# Reshaping a nanobody against a DUF2187 family protein

A glutamate on a strand of the target drew arginine and tyrosine side chains from across the starting nanobody's binding loops. The target was a DUF2187 family protein from Bacillaceae, possibly a single domain of it, and the binder was a 123-residue VHH.

Target sequence: MRSEKRLLHNHSAVKIGDMIKWEREVIQQRQKENVTLTGEVIKINENSVIVRLLDPTLTKLLRIENDLTNVHHNRYSILTS

Starting nanobody: QVQLQESGGGLVQAGGSLRLTCALSERISSLSRLGWFRQPPGKEREFVASLRVSDGRTHYTDSVKGRFTISRDNAENTLYLQMNSLKTEDTAVYYCAAIRYPDDVSAPSITYWGQGTQVTVSS

Co-folded model of the target and the binder:
């Protein structure tokens, strides 16, 4: 799916309280690795959502100041029940 | 302070089942969300399943959906993870977690972790 289609789909489908997943690249033990992150949507913006990270021990690794972070609509998947 | 203790881990053959149990030191009704996470060998801890206390809504990571079930027993103060059709990729230390959201959404949540229980799935 093209990035623009993903943005439009996620913006129209996501709801406050949804769980989402997204990926970040990090360096661990001298190697680049992708880390999958999960969080709960607490606010929906035009181009992004504000999410509360479920595992707060990842904040330092990700350079997130607290357990809230902003995720663009083209960068996440909505988890289903 | 909420204390959590996992049990029910062990060695199981692929295709088998295990039920993990998490005993909590506080009433489930005083918490906002319950969850299961796992840490595979040499990898970061990853999300497995969560349950929102207020309405019972559940979510699963894609790799376990249809095979794992998160549930609770409010009277016994217990969280469960039923794991069916286990695969070698499910091998990990499994952690239960309890989350308390603050009334002020701008403040951070408080997350409490158990010590973990090892699940090993052999081929």
């Amino acid at each position: 799916m093209r990035s623009e289609k993903r943005l439009l789909h996620n913006h129209s489908a996501v709801k406050i309280g949804d769980m989402i997943k997204w990926e970040r690249e990090v360096i661990q033990q001298r190697q680049k690795e992708n880390v999958t992150l999960t969080g709960e949507v607490i606010k929906i913006n035009e181009n992004s959502v504000i999410v509360r990270l479920l595992d707060p021990t990842l904040t330092k690794l990700l350079r997130i100041e607290n357990d809230l972070t902003n995720v663009h609509h083209n960068r996440y998947s909505i988890l289903t029940s | 302070q909420v204390q959590l203790q996992e049990s029910g881990g062990g060695l199981v053959q692929a295709g088998g089942s295990l039920r993990l149990t998490c005993a909590l030191s506080e009433r489930i009704s005083s918490l906002s969300r319950l969850g299961w996470f796992r840490q595979p060998p040499g990898k970061e801890r990853e999300f497995v399943a969560s349950l929102r206390v207020s309405d019972g809504r559940t979510h699963y990571t894609d790799s376990v959906k249809g095979r794992f079930t998160i549930s609770r027993d409010n009277a016994e103060n217990t969280l469960y993870l039923q794991m069916n059709s286990l695969k070698t990729e499910d091998t990990a230390v499994y952690y239960c977690a309890a989350i308390r959201y603050p009334d002020d959404v701008s403040a951070p949540s408080i997350t409490y972790w158990g010590q973990g229980t090892q699940v090993t799935v052999s081929s």

Every structure and binding outcome here came from computation, and nothing was measured. Residues are numbered sequentially along each chain, without an antibody numbering scheme.

That glutamate, target Glu40, met binder Arg33, Arg52 and Tyr101. The target had an Arg52 of its own, which hydrogen-bonded to the backbone of the nanobody's CDR3. Binder framework residues lay against target Met19, Leu54 and Leu79. A script chose the substitutions, applying each set to the running best.

## Step 1: Ser50→Leu, Ile99→Tyr and Pro108→Met

Binder Ser50, in CDR2, only grazed target Met19 and Leu54. In CDR3, Ile99 brushed target Leu54, and Pro108 brushed target Arg52 and Asp67. If tested, the variant was expected to come out ahead of the start, and it became the running best.

Leu50 packed against Met19 and Leu54, Tyr99 lay on Leu54 and hydrogen-bonded to its backbone, and Met108 rested on target Asn66 and Asp67. Binder Arg52 lost its salt bridge to target Glu40. Larger side chains probably filled loose spaces, though the credit could not be divided among them.

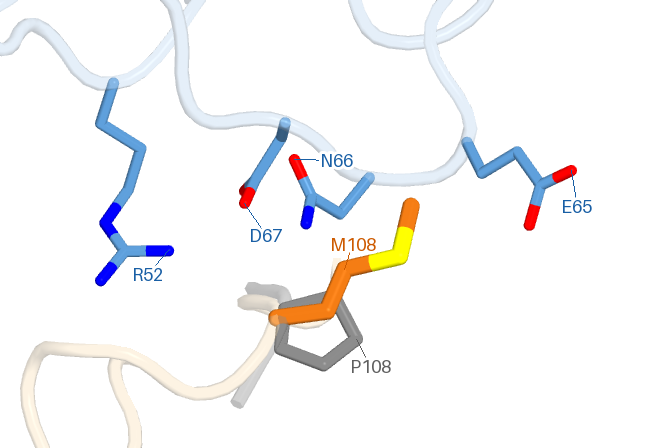
Pro108→Met beside target Arg52, Glu65, Asn66 and Asp67, with the old side chain gray, the new one orange and target residues blue. The close-ups each come from a single predicted structure, whose polar contacts are dashed; the description keeps to bonds found in a majority of the models.

## Step 2: Tyr101→Pro

Binder Tyr101, in CDR3, hydrogen-bonded to target Glu40 and packed against both it and target Arg52. For binding to the target, proline here was predicted to be severely detrimental, and it was dropped.

Pro101 made no stable contact, and binder Phe47 lost touch with target Leu79. Tyrosine's combination of a broad ring and a hydroxyl seemed to suit this charged pair, and proline offered neither.

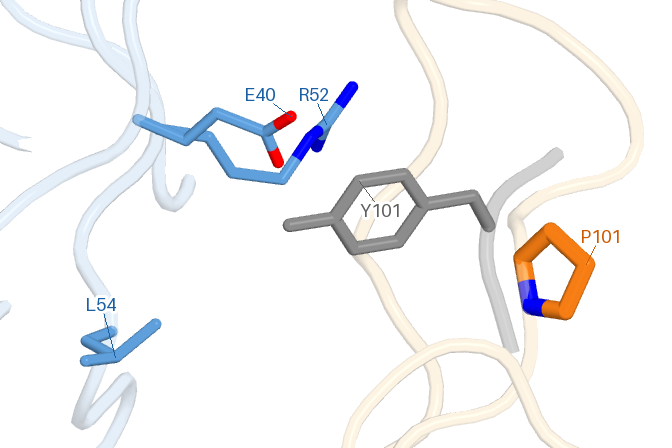
Tyr101→Pro with target Glu40, Arg52 and Leu54.

## Step 3: His59→Trp

Binder His59, in CDR2, lay against target Met19. The change to tryptophan helped predicted binding and joined the running best.

Trp59 covered target Leu79 as well as Met19, while binder Arg57 traded a salt bridge with target Asp18 for a hydrogen bond to target Ser81. The larger ring plausibly buried more of this hydrophobic surface.

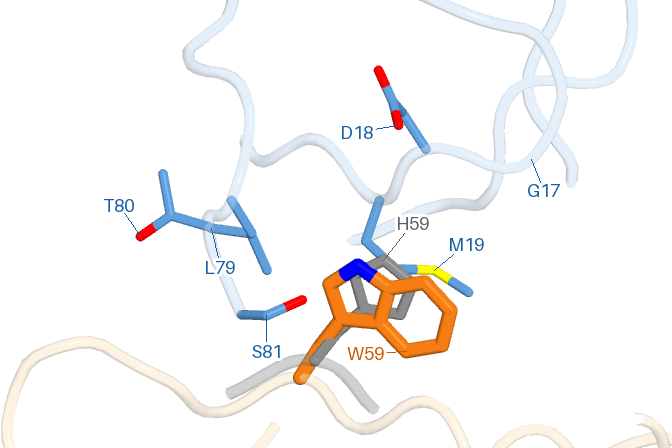
His59→Trp with target Met19, Leu79 and nearby residues.

## Step 4: Pro102→Lys, Ala107→Ser and Ser109→Pro

In the binder's CDR3, Pro102 skimmed target Arg52, and Ala107 bonded to it through the backbone. Ser109 packed on that arginine and made side-chain and backbone hydrogen bonds to target Asp67. Next to the running best, the variant was predicted to bind about equally well, and it was not kept.

Lys102 found no lasting partner, Ser107 preserved the backbone bond, and Pro109 kept only the packing. Binder Tyr101 slipped off target Arg52, while binder Glu44 gained contact with target Leu61. The bonds to Asp67 appeared dispensable, at least in this combination.

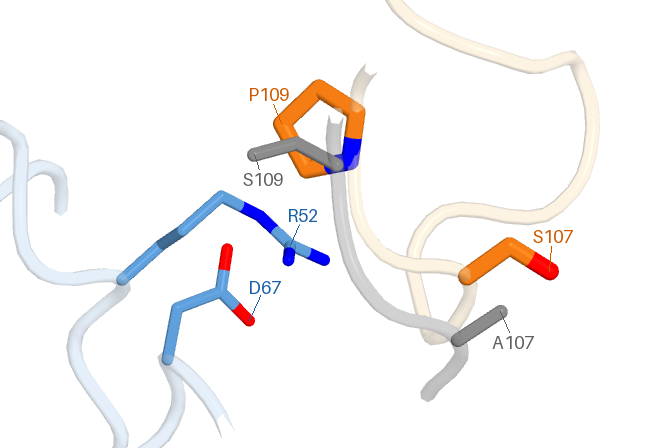
Ser109→Pro and Ala107→Ser with target Arg52 and Asp67.

## Step 5: Val105→Ile

Binder Val105, in CDR3, made a backbone hydrogen bond to target Arg52. In a test, the isoleucine variant would be expected to finish level with the running best, so valine stayed.

Ile105 retained the bond and reached target Ile42. The extra packing brought no evident benefit, suggesting that this position contributed mainly through its backbone.

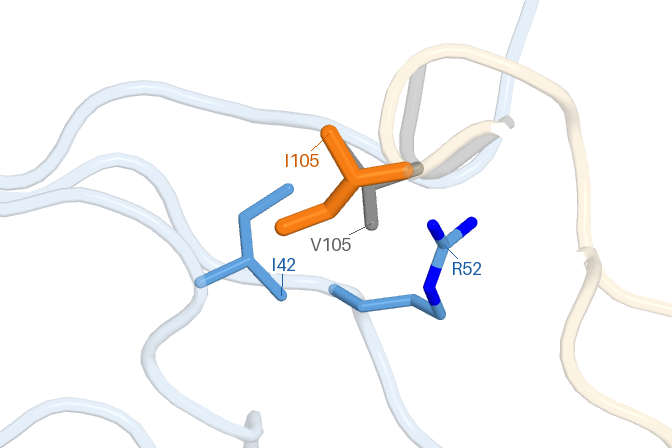
Val105→Ile with target Ile42 and Arg52.

## Step 6: Tyr99→Gln, Tyr101→Arg and Ser109→Ala

Binder Tyr99 held target Leu54, Tyr101 spanned target Glu40 and Arg52, and Ser109 touched that arginine and target Asp67. For modelled binding, the set was strongly detrimental, and it was discarded.

Gln99 hardly reached Leu54, and Ala109 kept only its backbone bond to Asp67. Arg101 and binder Arg52 both formed salt bridges with Glu40, but binder Arg33 now sat near the like-charged target Arg52. The new ion pairs apparently could not offset the lost rings and the crowding of positive charge.

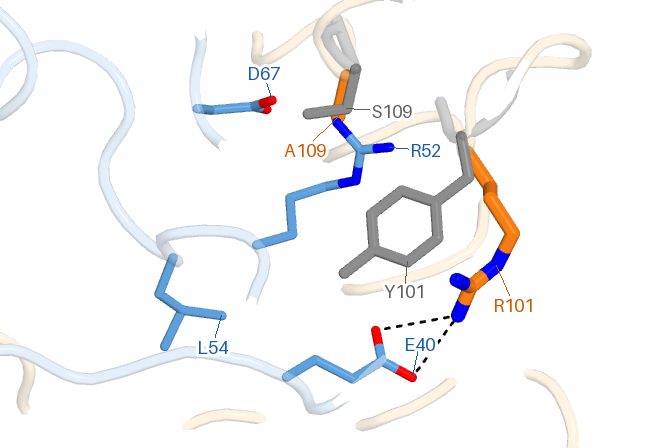
Ser109→Ala and Tyr101→Arg with target Glu40, Arg52, Leu54 and Asp67.

## Step 7: Trp59→Phe, Tyr99→Leu and Met108→Phe

Binder Trp59 covered target Met19 and Leu79, Tyr99 engaged target Leu54, and Met108 lay on target Asn66 and Asp67. These changes hurt predicted binding badly and were not carried forward.

Phe59 reached only Met19, Leu99 made scant contact with Leu54, and Phe108 shifted to target Glu65 and Asn66. Binder Tyr101 also stopped packing on target Glu40. Hydrophobic character alone seemed insufficient without the right reach, although no single substitution could be blamed.

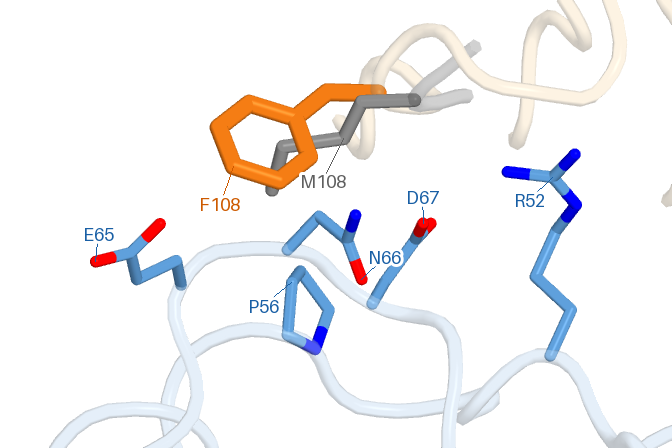
Met108→Phe with target Glu65, Asn66, Asp67 and their neighbors.

## Step 8: Ser106→Leu

Binder Ser106, in CDR3, had only a glancing contact with target Leu68. The leucine variant was computed to bind about as well as the running best, which stood unchanged.

Leu106 merely brushed target Ile42 and Leu68, probably sitting too far out to bury much surface.

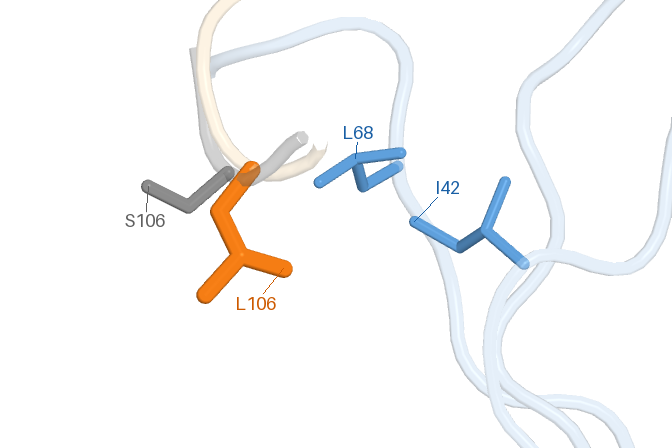
Ser106→Leu with target Ile42 and Leu68.

## Step 9: Ala107→Gln

Binder Ala107 met target Arg52 through a backbone hydrogen bond. If tested, glutamine here was expected to come out even with the running best, and it was not adopted.

Gln107 kept the bond and added nothing, while binder Ser109 lost its packing on the arginine. As with serine earlier, the side chain seemed to matter little to a main-chain contact.

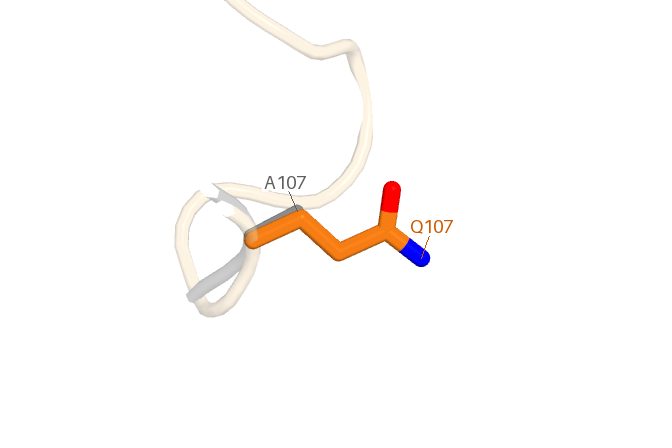
Ala107→Gln, with no target residue close enough to be drawn.

## Step 10: Tyr99→Arg, Tyr101→Lys and Met108→Phe

Binder Tyr99 sat on target Leu54, Tyr101 on target Glu40 and Arg52, and Met108 on target Asn66 and Asp67. The combination was predicted to be highly detrimental to binding and was set aside.

Arg99 placed a positive charge near target Arg52, Lys101 had no steady partner, and Phe108 again moved toward target Glu65. Repulsion and lost aromatic packing were likely contributors. A nearby glutamate did not guarantee lysine a salt bridge.

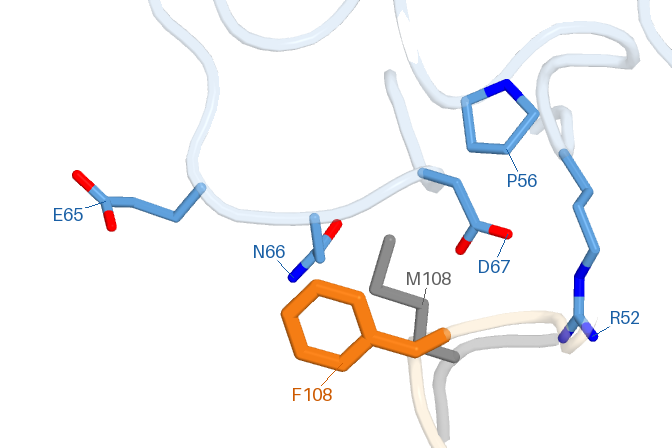
Met108→Phe with target Arg52, Pro56, Glu65, Asn66 and Asp67.

## Step 11: Thr58→Ser, Tyr99→Met and Ser109→Thr

Binder Thr58, in CDR2, made a backbone hydrogen bond to target Ser81. Tyr99 gripped target Leu54, and Ser109 contacted target Arg52 and Asp67. Together the changes hurt computed binding, so the running best remained.

Ser58 and Met99 were left only faintly touching their partners, whereas Thr109 hydrogen-bonded to both Arg52 and Asp67. The losses at 58 and 99 presumably outweighed anything threonine added.

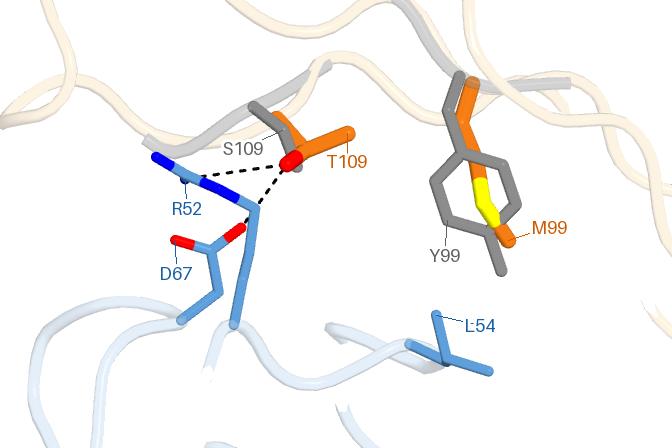
Ser109→Thr and Tyr99→Met with target Arg52, Leu54 and Asp67.

## Step 12: Arg33→Tyr, Thr58→Asp and Ser109→Tyr

Binder Arg33, in CDR1, formed a salt bridge with target Glu40. Thr58 bonded to target Ser81, and Ser109 lay by target Arg52 and Asp67. Next to the running best, this variant was predicted to bind far worse, and it was dropped.

Asp58 kept its backbone bond. Tyr33 packed on target Met19 and Glu40, and both new tyrosines hydrogen-bonded to that glutamate. However, the salt bridge was gone, binder Tyr101 lost its packing, and binder Val105 lost its bond to target Arg52. The added rings may have crowded out a better arrangement.

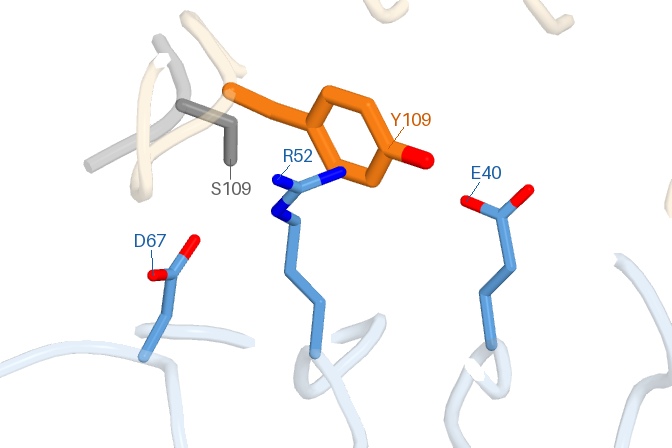
Ser109→Tyr with target Glu40, Arg52 and Asp67.

## Step 13: Val105→Leu

Binder Val105 contacted target Arg52 through its backbone. A test would be expected to place the leucine variant level with the running best, and valine was retained.

Leu105 made the same bond. Valine, isoleucine and leucine thus looked interchangeable here.

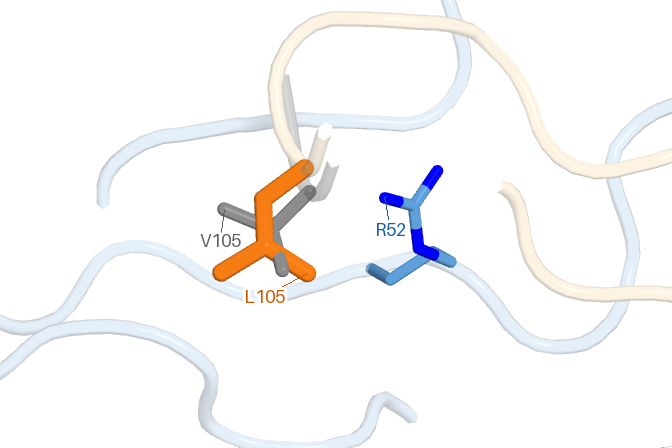
Val105→Leu with target Arg52.

## Step 14: Leu50→Ser, Trp59→His and Met108→Pro

Binder Leu50 packed on target Met19 and Leu54, Trp59 on Met19 and target Leu79, and Met108 on target Asn66 and Asp67. Restoring the starting residues was strongly detrimental to predicted binding, and the reversions were not kept.

Ser50 and Pro108 made only marginal contacts, and His59 fell short of Leu79. Binder Arg52 regained its salt bridge to target Glu40, while Tyr101 stopped packing there. Tyr99 was still present, so it evidently could not sustain the earlier gains alone.

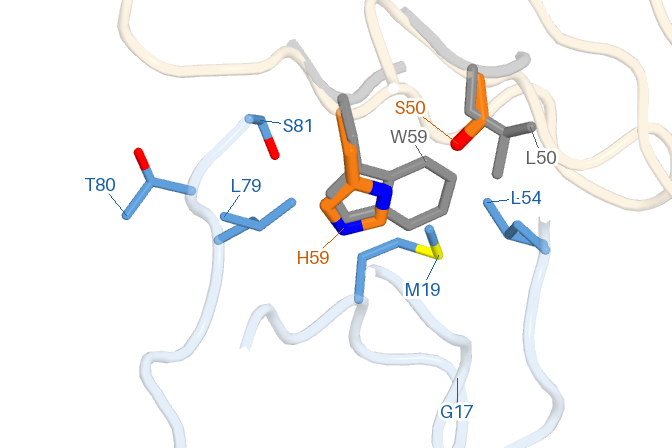
Trp59→His and Leu50→Ser with target Met19, Leu54, Leu79 and nearby residues.

## Step 15: Arg52→Tyr

In the running best, binder Arg52, in CDR2, only skimmed target Gly17. The change to tyrosine sharply hurt modelled binding, so arginine stayed.

Tyr52 packed on target Met19 and Glu40, but binder Tyr101 lost its packing on that glutamate and binder Arg57 its bond to target Ser81. The ring may have disturbed its neighbors, or the positive charge may have mattered at a distance. The contacts did not settle which.

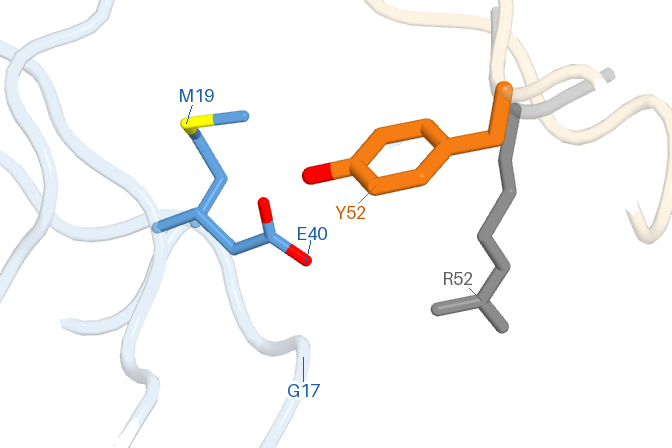
Binder Arg52→Tyr with target Gly17, Met19 and Glu40.

## Step 16: Leu50→Val, Tyr101→Ala and Met108→Leu

Binder Leu50 bridged target Met19 and Leu54, Tyr101 engaged target Glu40 and Arg52, and Met108 touched target Asn66 and Asp67. The variant was predicted to bind much worse than the running best and was discarded.

Val50 reached only Leu54, Ala101 had no persistent contact, and Leu108 kept methionine's partners. Given step 2, losing Tyr101 was the likeliest cause, though the shorter residue at 50 could have contributed.

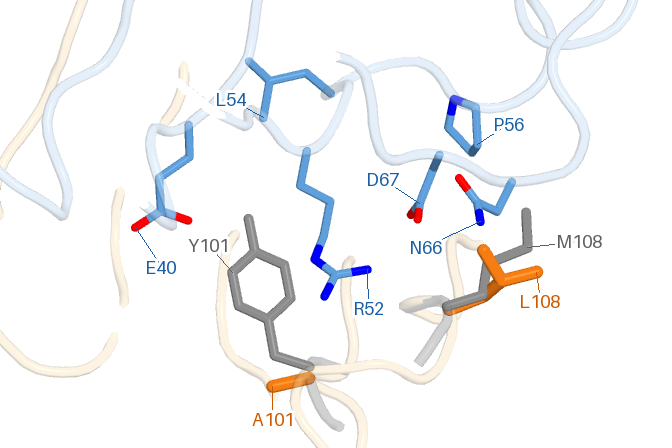
Met108→Leu and Tyr101→Ala with target Glu40, Arg52, Leu54, Asn66 and Asp67.

## The final design

The best design overall came from step 3 and carried Ser50→Leu, His59→Trp, Ile99→Tyr and Pro108→Met. It was predicted to bind far better than the start, with moderate confidence in the modelled interface.

Final nanobody: QVQLQESGGGLVQAGGSLRLTCALSERISSLSRLGWFRQPPGKEREFVALLRVSDGRTWYTDSVKGRFTISRDNAENTLYLQMNSLKTEDTAVYYCAAYRYPDDVSAMSITYWGQGTQVTVSS

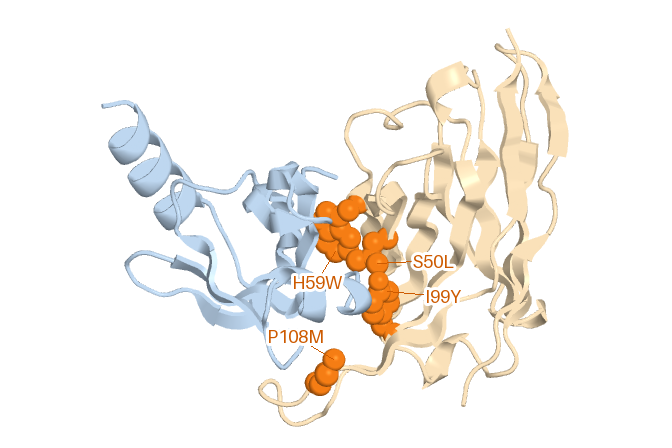
The whole final complex, with the target pale blue, the binder pale orange and side chains that differ from the start as orange spheres.

## What this target wants from a binder

The predictions favored well-fitted cover over target Met19, Leu54 and Leu79. Tryptophan at binder position 59 helped on its own. Leucine at 50 and tyrosine at 99, along with methionine at 108 against target Asn66 and Asp67, were supported only in combinations. Binder Phe37 and Phe47 added packing, and framework salt bridges joined binder Arg45 to target Asp55 and binder Asp62 to target Lys21, but none of these was varied.

Around target Glu40 and Arg52, the predictions favored keeping binder Tyr101, since every variant lacking it fared far worse. They also favored the binder's arginines at 52 and, less certainly, 33. Positions 105 and 107 bonded through the backbone and, like 106, tolerated the side chains tried.

The models argued against adding positive charge near target Arg52, crowding more rings around Glu40, and shortening the side chains that covered the hydrophobic patch. New contacts were of little predicted value when they came at the expense of those already holding the interface.